A tryptophan on one helix of the target gave this site its character. Close by, another helix offered an arginine and a run of small alanines. The target was a head-to-tail adaptor from the Caudoviricetes, the tailed phages.

The target sequence was: MAEQSAIDAVKLQLADEANDLGITDVVIGGWLDSGLTETKTILAGWRAIAAKSAATEDVSESGSSRTIRLHERAIEMIRDWQSRADAEDKATMTDPLGRGRFASHRITRV

The starting design, a 79-residue minibinder, was: QSDKRYRLYLRLLITAEEEIEDLIENNPDDSEELKPLKKFIDTVKQSMEKKELSEEQFRKMLIEIQEMLIDIIESMSKQ

Structure prediction before any mutation:
Amino acid sequence: MAEQSAIDAVKLQLADEANDLGITDVVIGGWLDSGLTETKTILAGWRAIAAKSAATEDVSESGSSRTIRLHERAIEMIRDWQSRADAEDKATMTDPLGRGRFASHRITRV
Amino acid sequence: QSDKRYRLYLRLLITAEEEIEDLIENNPDDSEELKPLKKFIDTVKQSMEKKELSEEQFRKMLIEIQEMLIDIIESMSKQ
Repeated sequence: MAEQSAIDAVKLQLADEANDLGITDVVIGGWLDSGLTETKTILAGWRAIAAKSAATEDVSESGSSRTIRLHERAIEMIRDWQSRADAEDKATMTDPLGRGRFASHRITRV
Repeated sequence: QSDKRYRLYLRLLITAEEEIEDLIENNPDDSEELKPLKKFIDTVKQSMEKKELSEEQFRKMLIEIQEMLIDIIESMSKQ
């Protein structure tokens, strides 16, 4: 199980509503234990928030402006954290001895 | 509007698919439930491209995908 301090660090980057939406310490720890970086775990969390906050419209909550703002905020956070995750992956790929998510064909470029 | 939301939802599915690929790669012995979910996401993406889903149907499917993924992650943690 991932350390609670790592889980808490991820929780600081997610919405307060995350736990009520099912993004619990167990789920966050599971993401980290499954090999996701903290950045990718935060991204996964915001994606889940965006999906779950979109669903509240099925209950006809026309007065639930907080949920609408959460959904819109989650969309913005996904773009930010996706950019950070992409940068993380790119940094890994600039190390020729490192392991990347794609094959490098750069050996000798003339 | 609807074009922007379509692209956003497609991006959510793609990032979920990438997350699942990472999880399978890191946990090959404990990934049997993830493979059907990945297939389901791919099917949803195709349905979106063909405009065969209403926005409400799509939102419900996103919720289902996230619930399934969360359940699988919890199961893997308890194993």

None of these binders was made or assayed, so every structure and every effect on binding is a prediction.

The binder met the target with its first and third helices. From the first, Glu19 hydrogen-bonded to the target's Trp31 and formed a salt bridge with its Arg47. From the third, Gln66 lay over the target's alanines and Ile73 rested against Trp31. Each variant was compared with the baseline, the best design up to that point. All changes were in the binder.

## Positions 8 and 67

L8K/E67K was a far poorer predicted binder than the starting design. In the first helix, Leu8 had packed against the target's Ile75, and in the third, Glu67 had paired with its Lys52. The variant could not be placed reliably. Charging a hydrophobic contact and setting lysine against lysine were both plausible causes.

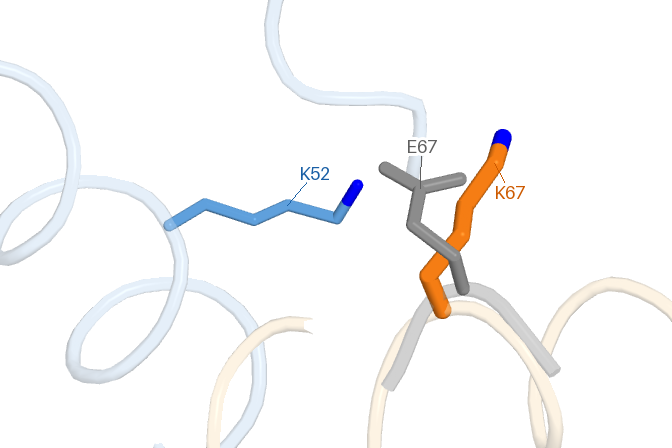
E67K overlaid on the baseline pose near the target's Lys52, with the old side chain gray, the new one orange and target residues blue. Throughout, dashed lines are the polar contacts of just the one model drawn; a bond that most other predictions lack is treated as absent in the text.

## Positions 15 and 69

With T15S/L69V, predicted affinity rose, and this became the baseline. Like threonine, Ser15 packed against the target's Arg47 and hydrogen-bonded to it, but it added a backbone hydrogen bond there and a bond to the target's Gln82. The binder's Glu18 also reached Gln82. Val69 only grazed Trp31, where leucine had made no lasting contact. Dropping a methyl group may have eased the polar fit at 15, though neither change was tried alone.

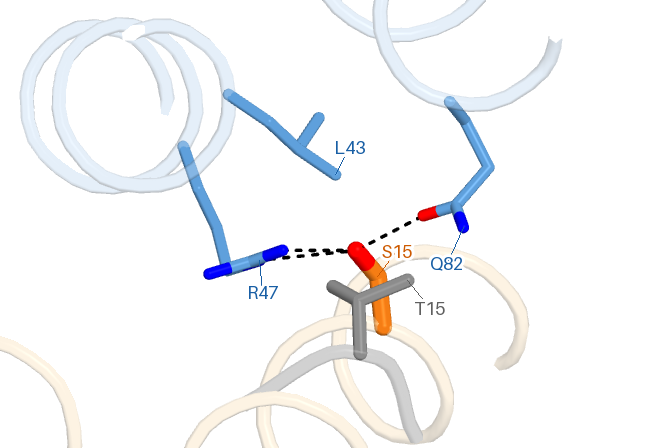
T15S with the target's Leu43, Arg47 and Gln82.

## Position 23

L23M weakened the modelled interaction and was set aside. Leu23, late in the first helix, had rested on the target's Leu36. Methionine kept that contact and added the target's Ser34, but Ser15 lost its backbone bond to Arg47 and Glu18 its bond to Gln82. The longer side chain may have nudged the helix out of place.

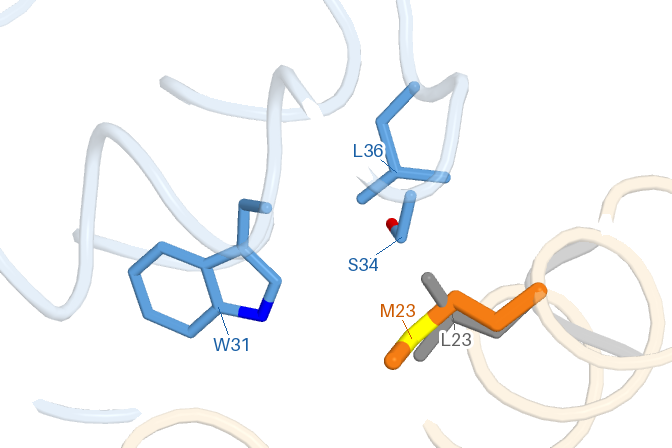
L23M with the target's Trp31, Ser34 and Leu36.

## Positions 73 and 77

I73F/S77L scored far below the baseline. Ile73 had fitted against the target's Val27, Gly30 and Trp31, while Ser77, just past the third helix, brushed Val26 and Gly30. No dependable pose emerged. A glycine lets a partner come very close, so two bulkier side chains may have held the helices apart.

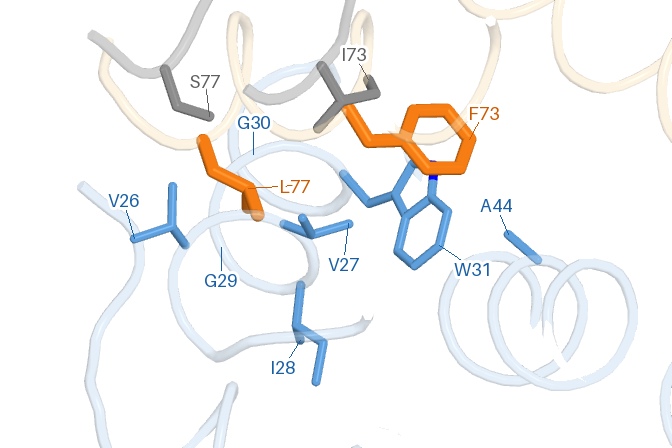
I73F/S77L overlaid on the baseline pose near the target's Val26, Val27, Gly30 and Trp31.

## Positions 73 and 74

Predicted affinity fell steeply with I73T/E74V. Both original residues had packed on the target's Val27, and the variant's placement was too uncertain to read contacts from. Threonine brought a hydroxyl to a largely nonpolar patch, and valine removed a charge and shortened the reach at 74. Either could have mattered.

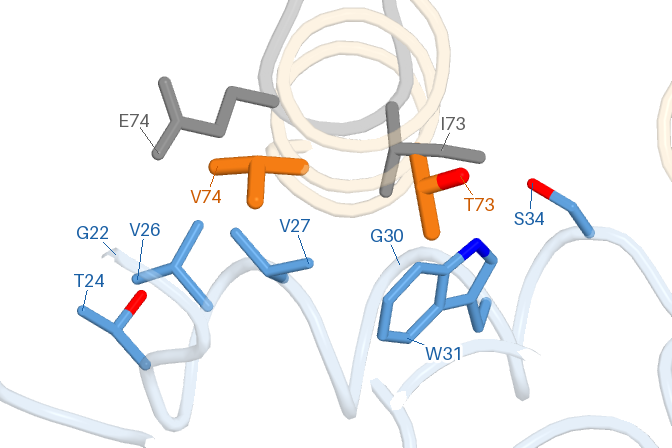
I73T/E74V overlaid on the baseline pose near the target's Val26, Val27, Gly30 and Trp31.

## Position 56

E56D left the modelled interaction about the same, and the baseline stayed. Glu56, in the third helix, had sat near the target's Asp58, acid beside acid. The shorter aspartate withdrew from the target altogether, which suggested that this repulsion had cost little.

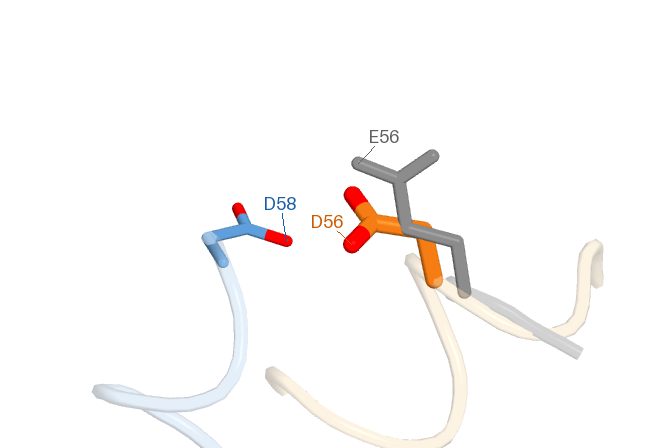
E56D with the target's Asp58.

## Positions 18 and 74

E18H/E74Y made a much poorer predicted binder. Glu18 had hydrogen-bonded to the target's Gln82, although it also lay near the like charge of Asp86, and Glu74 had leaned on Val27. With rings replacing both acids, the model found no convincing arrangement. Lost polar bonding or added bulk could have been responsible.

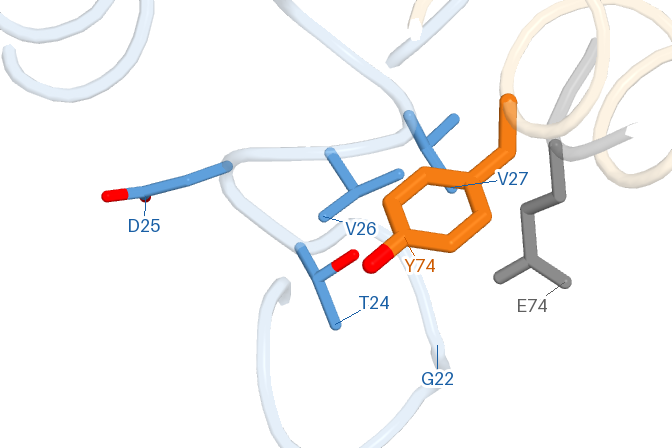
E74Y overlaid on the baseline pose near the target's Gly22, Val26 and Val27.

## Position 16

A16I made the modelled interaction much stronger and was carried forward. The new isoleucine itself only brushed the target's Arg47, as alanine had, along with Ala51. The gains lay further along the first helix, where Leu12 now packed on Arg47 and Ala51, and Tyr9 on the target's Ala54. The binder's Asp22 stopped packing against Lys40. Isoleucine probably filled space at the edge of the binder's core and seated the helix better on the alanines.

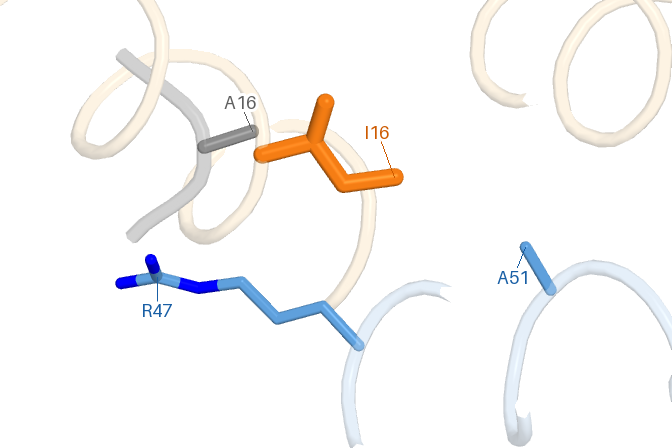
A16I with the target's Arg47 and Ala51.

## Positions 19 and 67

E19Y/E67Q scored well below the new baseline, by a large margin. Glu19 had hydrogen-bonded to the target's Trp31 and packed against Ala44 and Arg47, whereas Glu67 only skimmed Lys52. The variant had no trustworthy pose. Replacing a closely fitted acid with a large ring at 19 seemed the likelier cause, but the pair could not settle that.

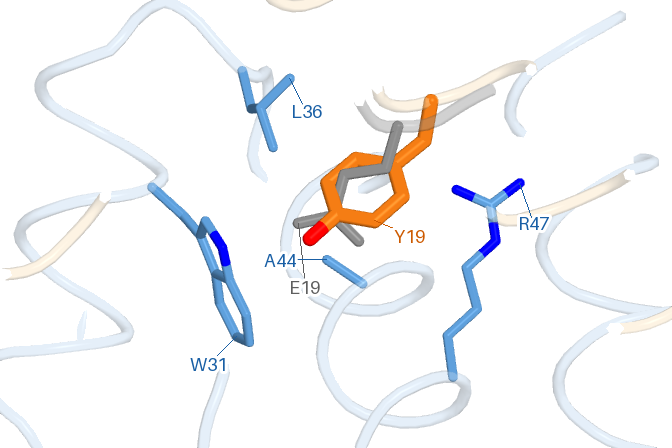
E19Y with the target's Trp31, Leu36, Ala44 and Arg47.

## Positions 5 and 59

Predicted affinity fell with R5M/R59M, so both arginines stayed. Arg5 had lightly touched the target's Thr56 and Glu57, and Met5 lost that contact. In the third helix, Met59 kept arginine's packing on Ala54 but exchanged Thr56 for Ala55. The binder's Asn26 gained a bond to the backbone of Ser34. Removing positive charge near an acidic stretch of the target may have outweighed that gain.

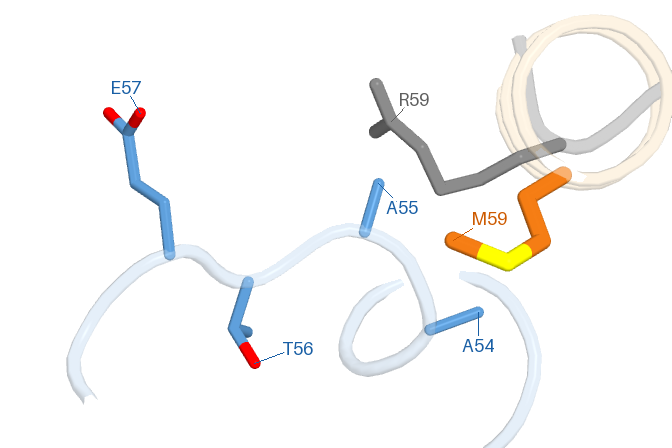
R59M with the target's Ala54, Ala55, Thr56 and Glu57.

## Positions 56 and 59

The modelled interaction became far weaker with E56Y/R59W. Position 56 stayed clear of the target with either side chain. Trp59 packed on the target's Ala54 and Ala55 and even hydrogen-bonded to the backbone of Ala51. These contacts did not explain the drop, although this variant, like the previous one, had given up the charge at 59.

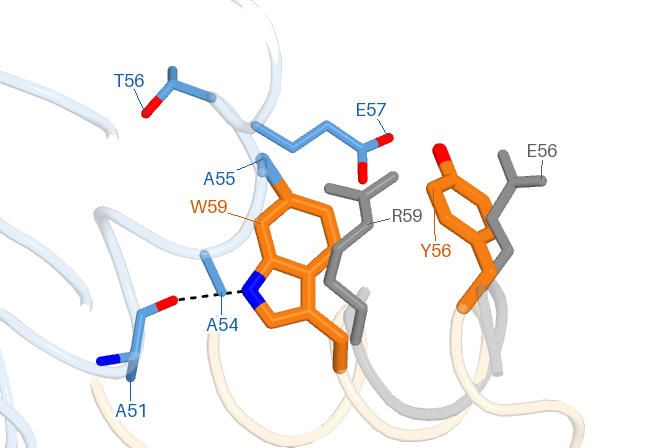
E56Y/R59W with the target's Ala51, Ala54, Ala55 and Glu57.

## Positions 15 and 66

S15F/Q66H was a far poorer predicted binder. Ser15 had been tucked against the target's Arg47, and Gln66 had lain across Ala48 and Ala51. The model could no longer position the binder with confidence. Phenylalanine lacks serine's hydroxyl and needs much more room, while histidine may have been too rigid for the shallow alanine surface.

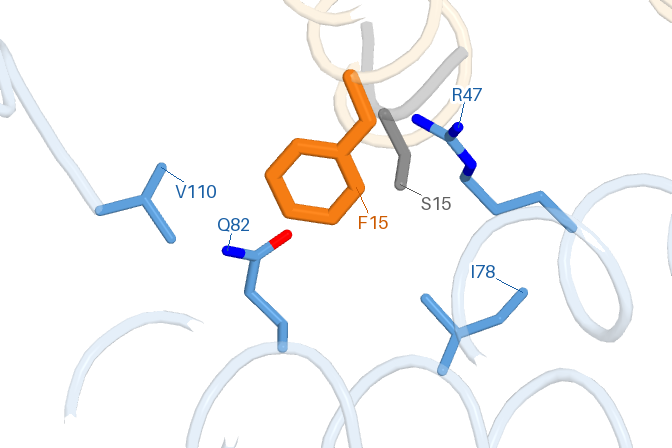
S15F with the target's Arg47, Ile78 and Gln82.

## Position 5

R5K scored level with the baseline and was not kept. Lysine turned arginine's glancing contact into a salt bridge with the target's Glu57. An exposed charge pair competes with water, which may be why it brought no clear benefit.

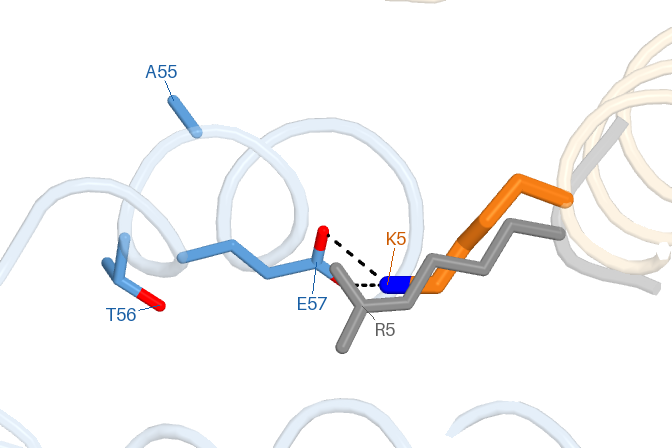
R5K with the target's Ala55, Thr56 and Glu57.

## Positions 70 and 77

I70L/S77A was a better predicted binder and took over as the baseline. Ile70 had packed on the target's Val27, whereas Leu70 lay against Gly22 and Trp31. Ala77 kept a light touch on Val26 and Gly30 but lost serine's on Gly29 and Asp33. Leucine branches further from the backbone, which perhaps let it reach the tryptophan ring. Both new residues also favor helices, so the credit could not be divided.

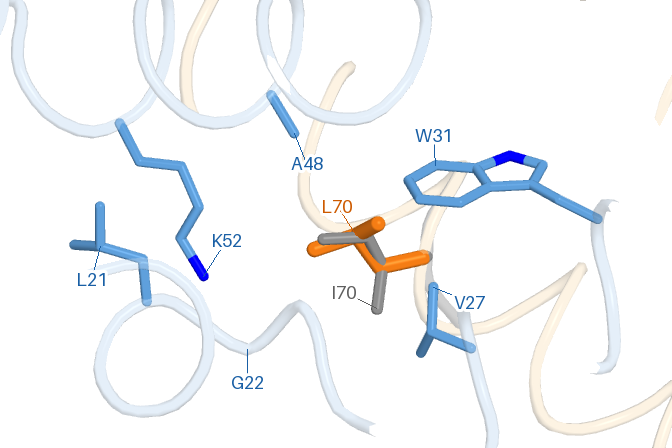
I70L with the target's Gly22, Val27 and Trp31.

## Positions 8 and 74

With L8F/E74R, the modelled interaction got weaker despite new contacts. Phe8 added the target's His71 to Ile75. Arg74 packed on Val27, which glutamate by now only grazed, and bonded to the backbone of Gly22. The binder's Glu67 regained its salt bridge with Lys52. However, Leu70 came away from Gly22, hinting that the larger residues had disturbed the close fit.

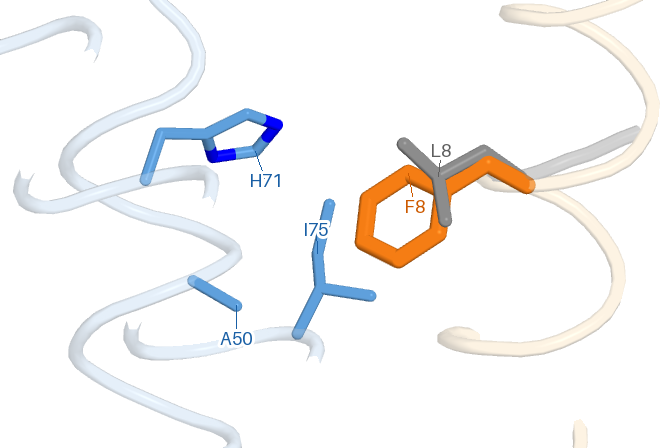
L8F with the target's Ala50, His71 and Ile75.

## Position 67

Predicted affinity held steady with E67D, and the baseline was unchanged. Aspartate formed a salt bridge with the target's Lys52, which glutamate had only skimmed, and Gln66 also packed on that lysine. As at position 5, an added charge pair made little difference.

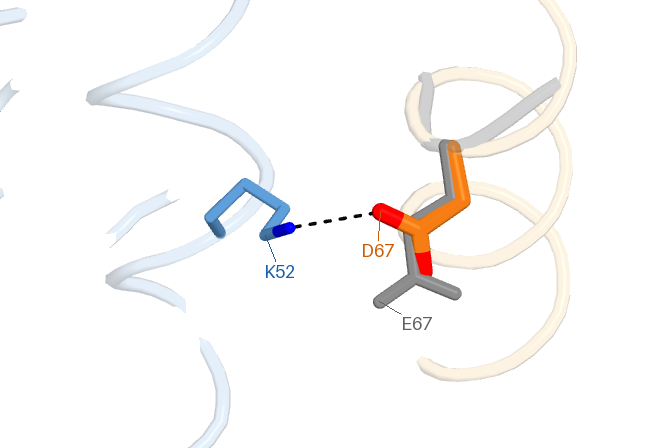
E67D with the target's Lys52.

## Positions 14 and 73

I14K/I73A scored above the baseline and replaced it. Position 14 made no lasting target contact before or after. Ala73 gave up isoleucine's packing on the target's Val27 and Gly30 but kept Trp31. Around it, the binder's Gln66 settled on Lys52, Glu74 on Val26 and Met76 on Gly30. A small nonpolar side chain may have let the third helix draw closer, though lysine could also have helped by replacing a hydrophobic residue away from the interface.

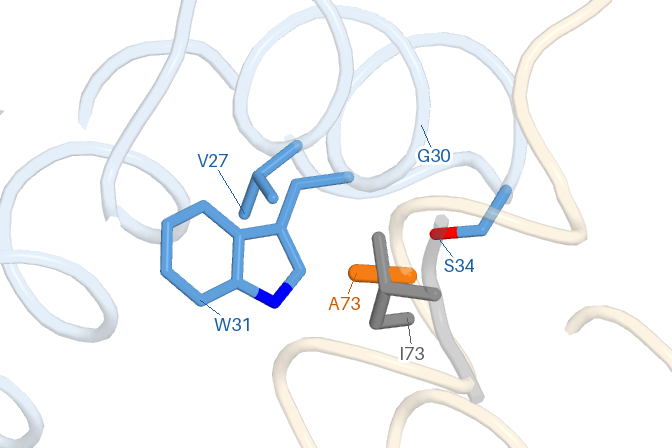
I73A with the target's Val27, Gly30, Trp31 and Ser34.

## Positions 23 and 77

L23I/A77N caused a large fall in predicted affinity. Leu23 had packed on the target's Leu36, and Ala77 had just cleared the helix around Gly29 and Gly30. The variant had no reliable pose. Branching near the backbone at 23 could have spoiled the fit, as could a larger side chain at 77, where leucine had also been part of a steep decline.

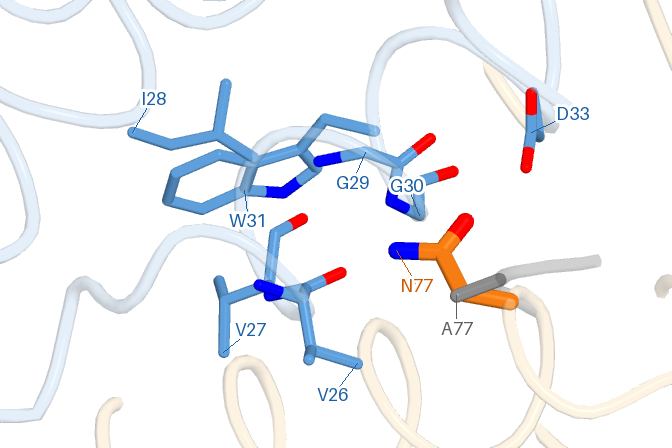
A77N overlaid on the baseline pose near the target's Val26, Gly29, Gly30 and Asp33.

## What the predictions favored

The best design combined T15S/L69V, A16I, I70L/S77A and I14K/I73A. It was a far better predicted binder than the start, with a confidently modelled interface.

Its sequence was: QSDKRYRLYLRLLKSIEEEIEDLIENNPDDSEELKPLKKFIDTVKQSMEKKELSEEQFRKMLIEIQEMVLDIAESMAKQ

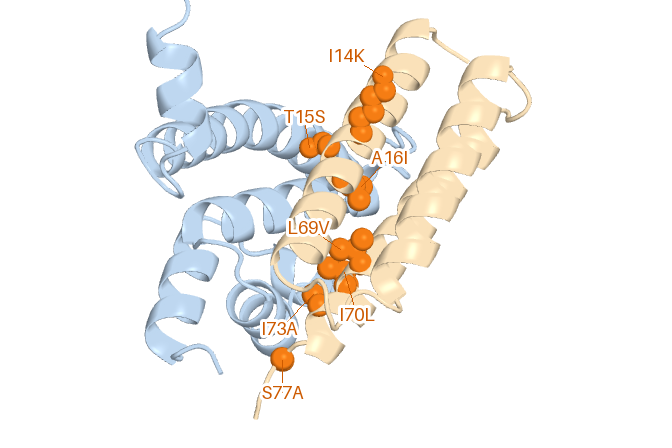
The final complex, with the target pale blue, the binder pale orange and the side chains that differ from the start as orange spheres.

The predictions favored a close fit around the target's Arg47 and Trp31. Arg47 was best served by a small hydroxyl at binder position 15 and acids at 18 and 19, with Glu19 also bonding to Trp31. Leucine at 70 and alanine at 73 lay against the tryptophan, and position 77 did best when small.

The target's alanines suited the binder's Tyr9, Leu12, Arg59 and Gln66, with isoleucine at 16, the one change that gave a large predicted gain alone. Leucines at 8 and 23 covered the target's Ile75 and Leu36. At the edges, extra salt bridges earned little, although the best design kept positive charge at 5 and 59 and an acid at 67.

The choices to avoid, mostly judged from paired changes, were rings at 15, 18, 19 and 66, bulk at 73 and 77, a polar residue at 73, lysine facing the target's Lys52, and replacement of Leu8, Leu23 or Glu74. The predictions rewarded side chains that appeared to let both helices sit snugly, and additional contacts alone were no guarantee of that.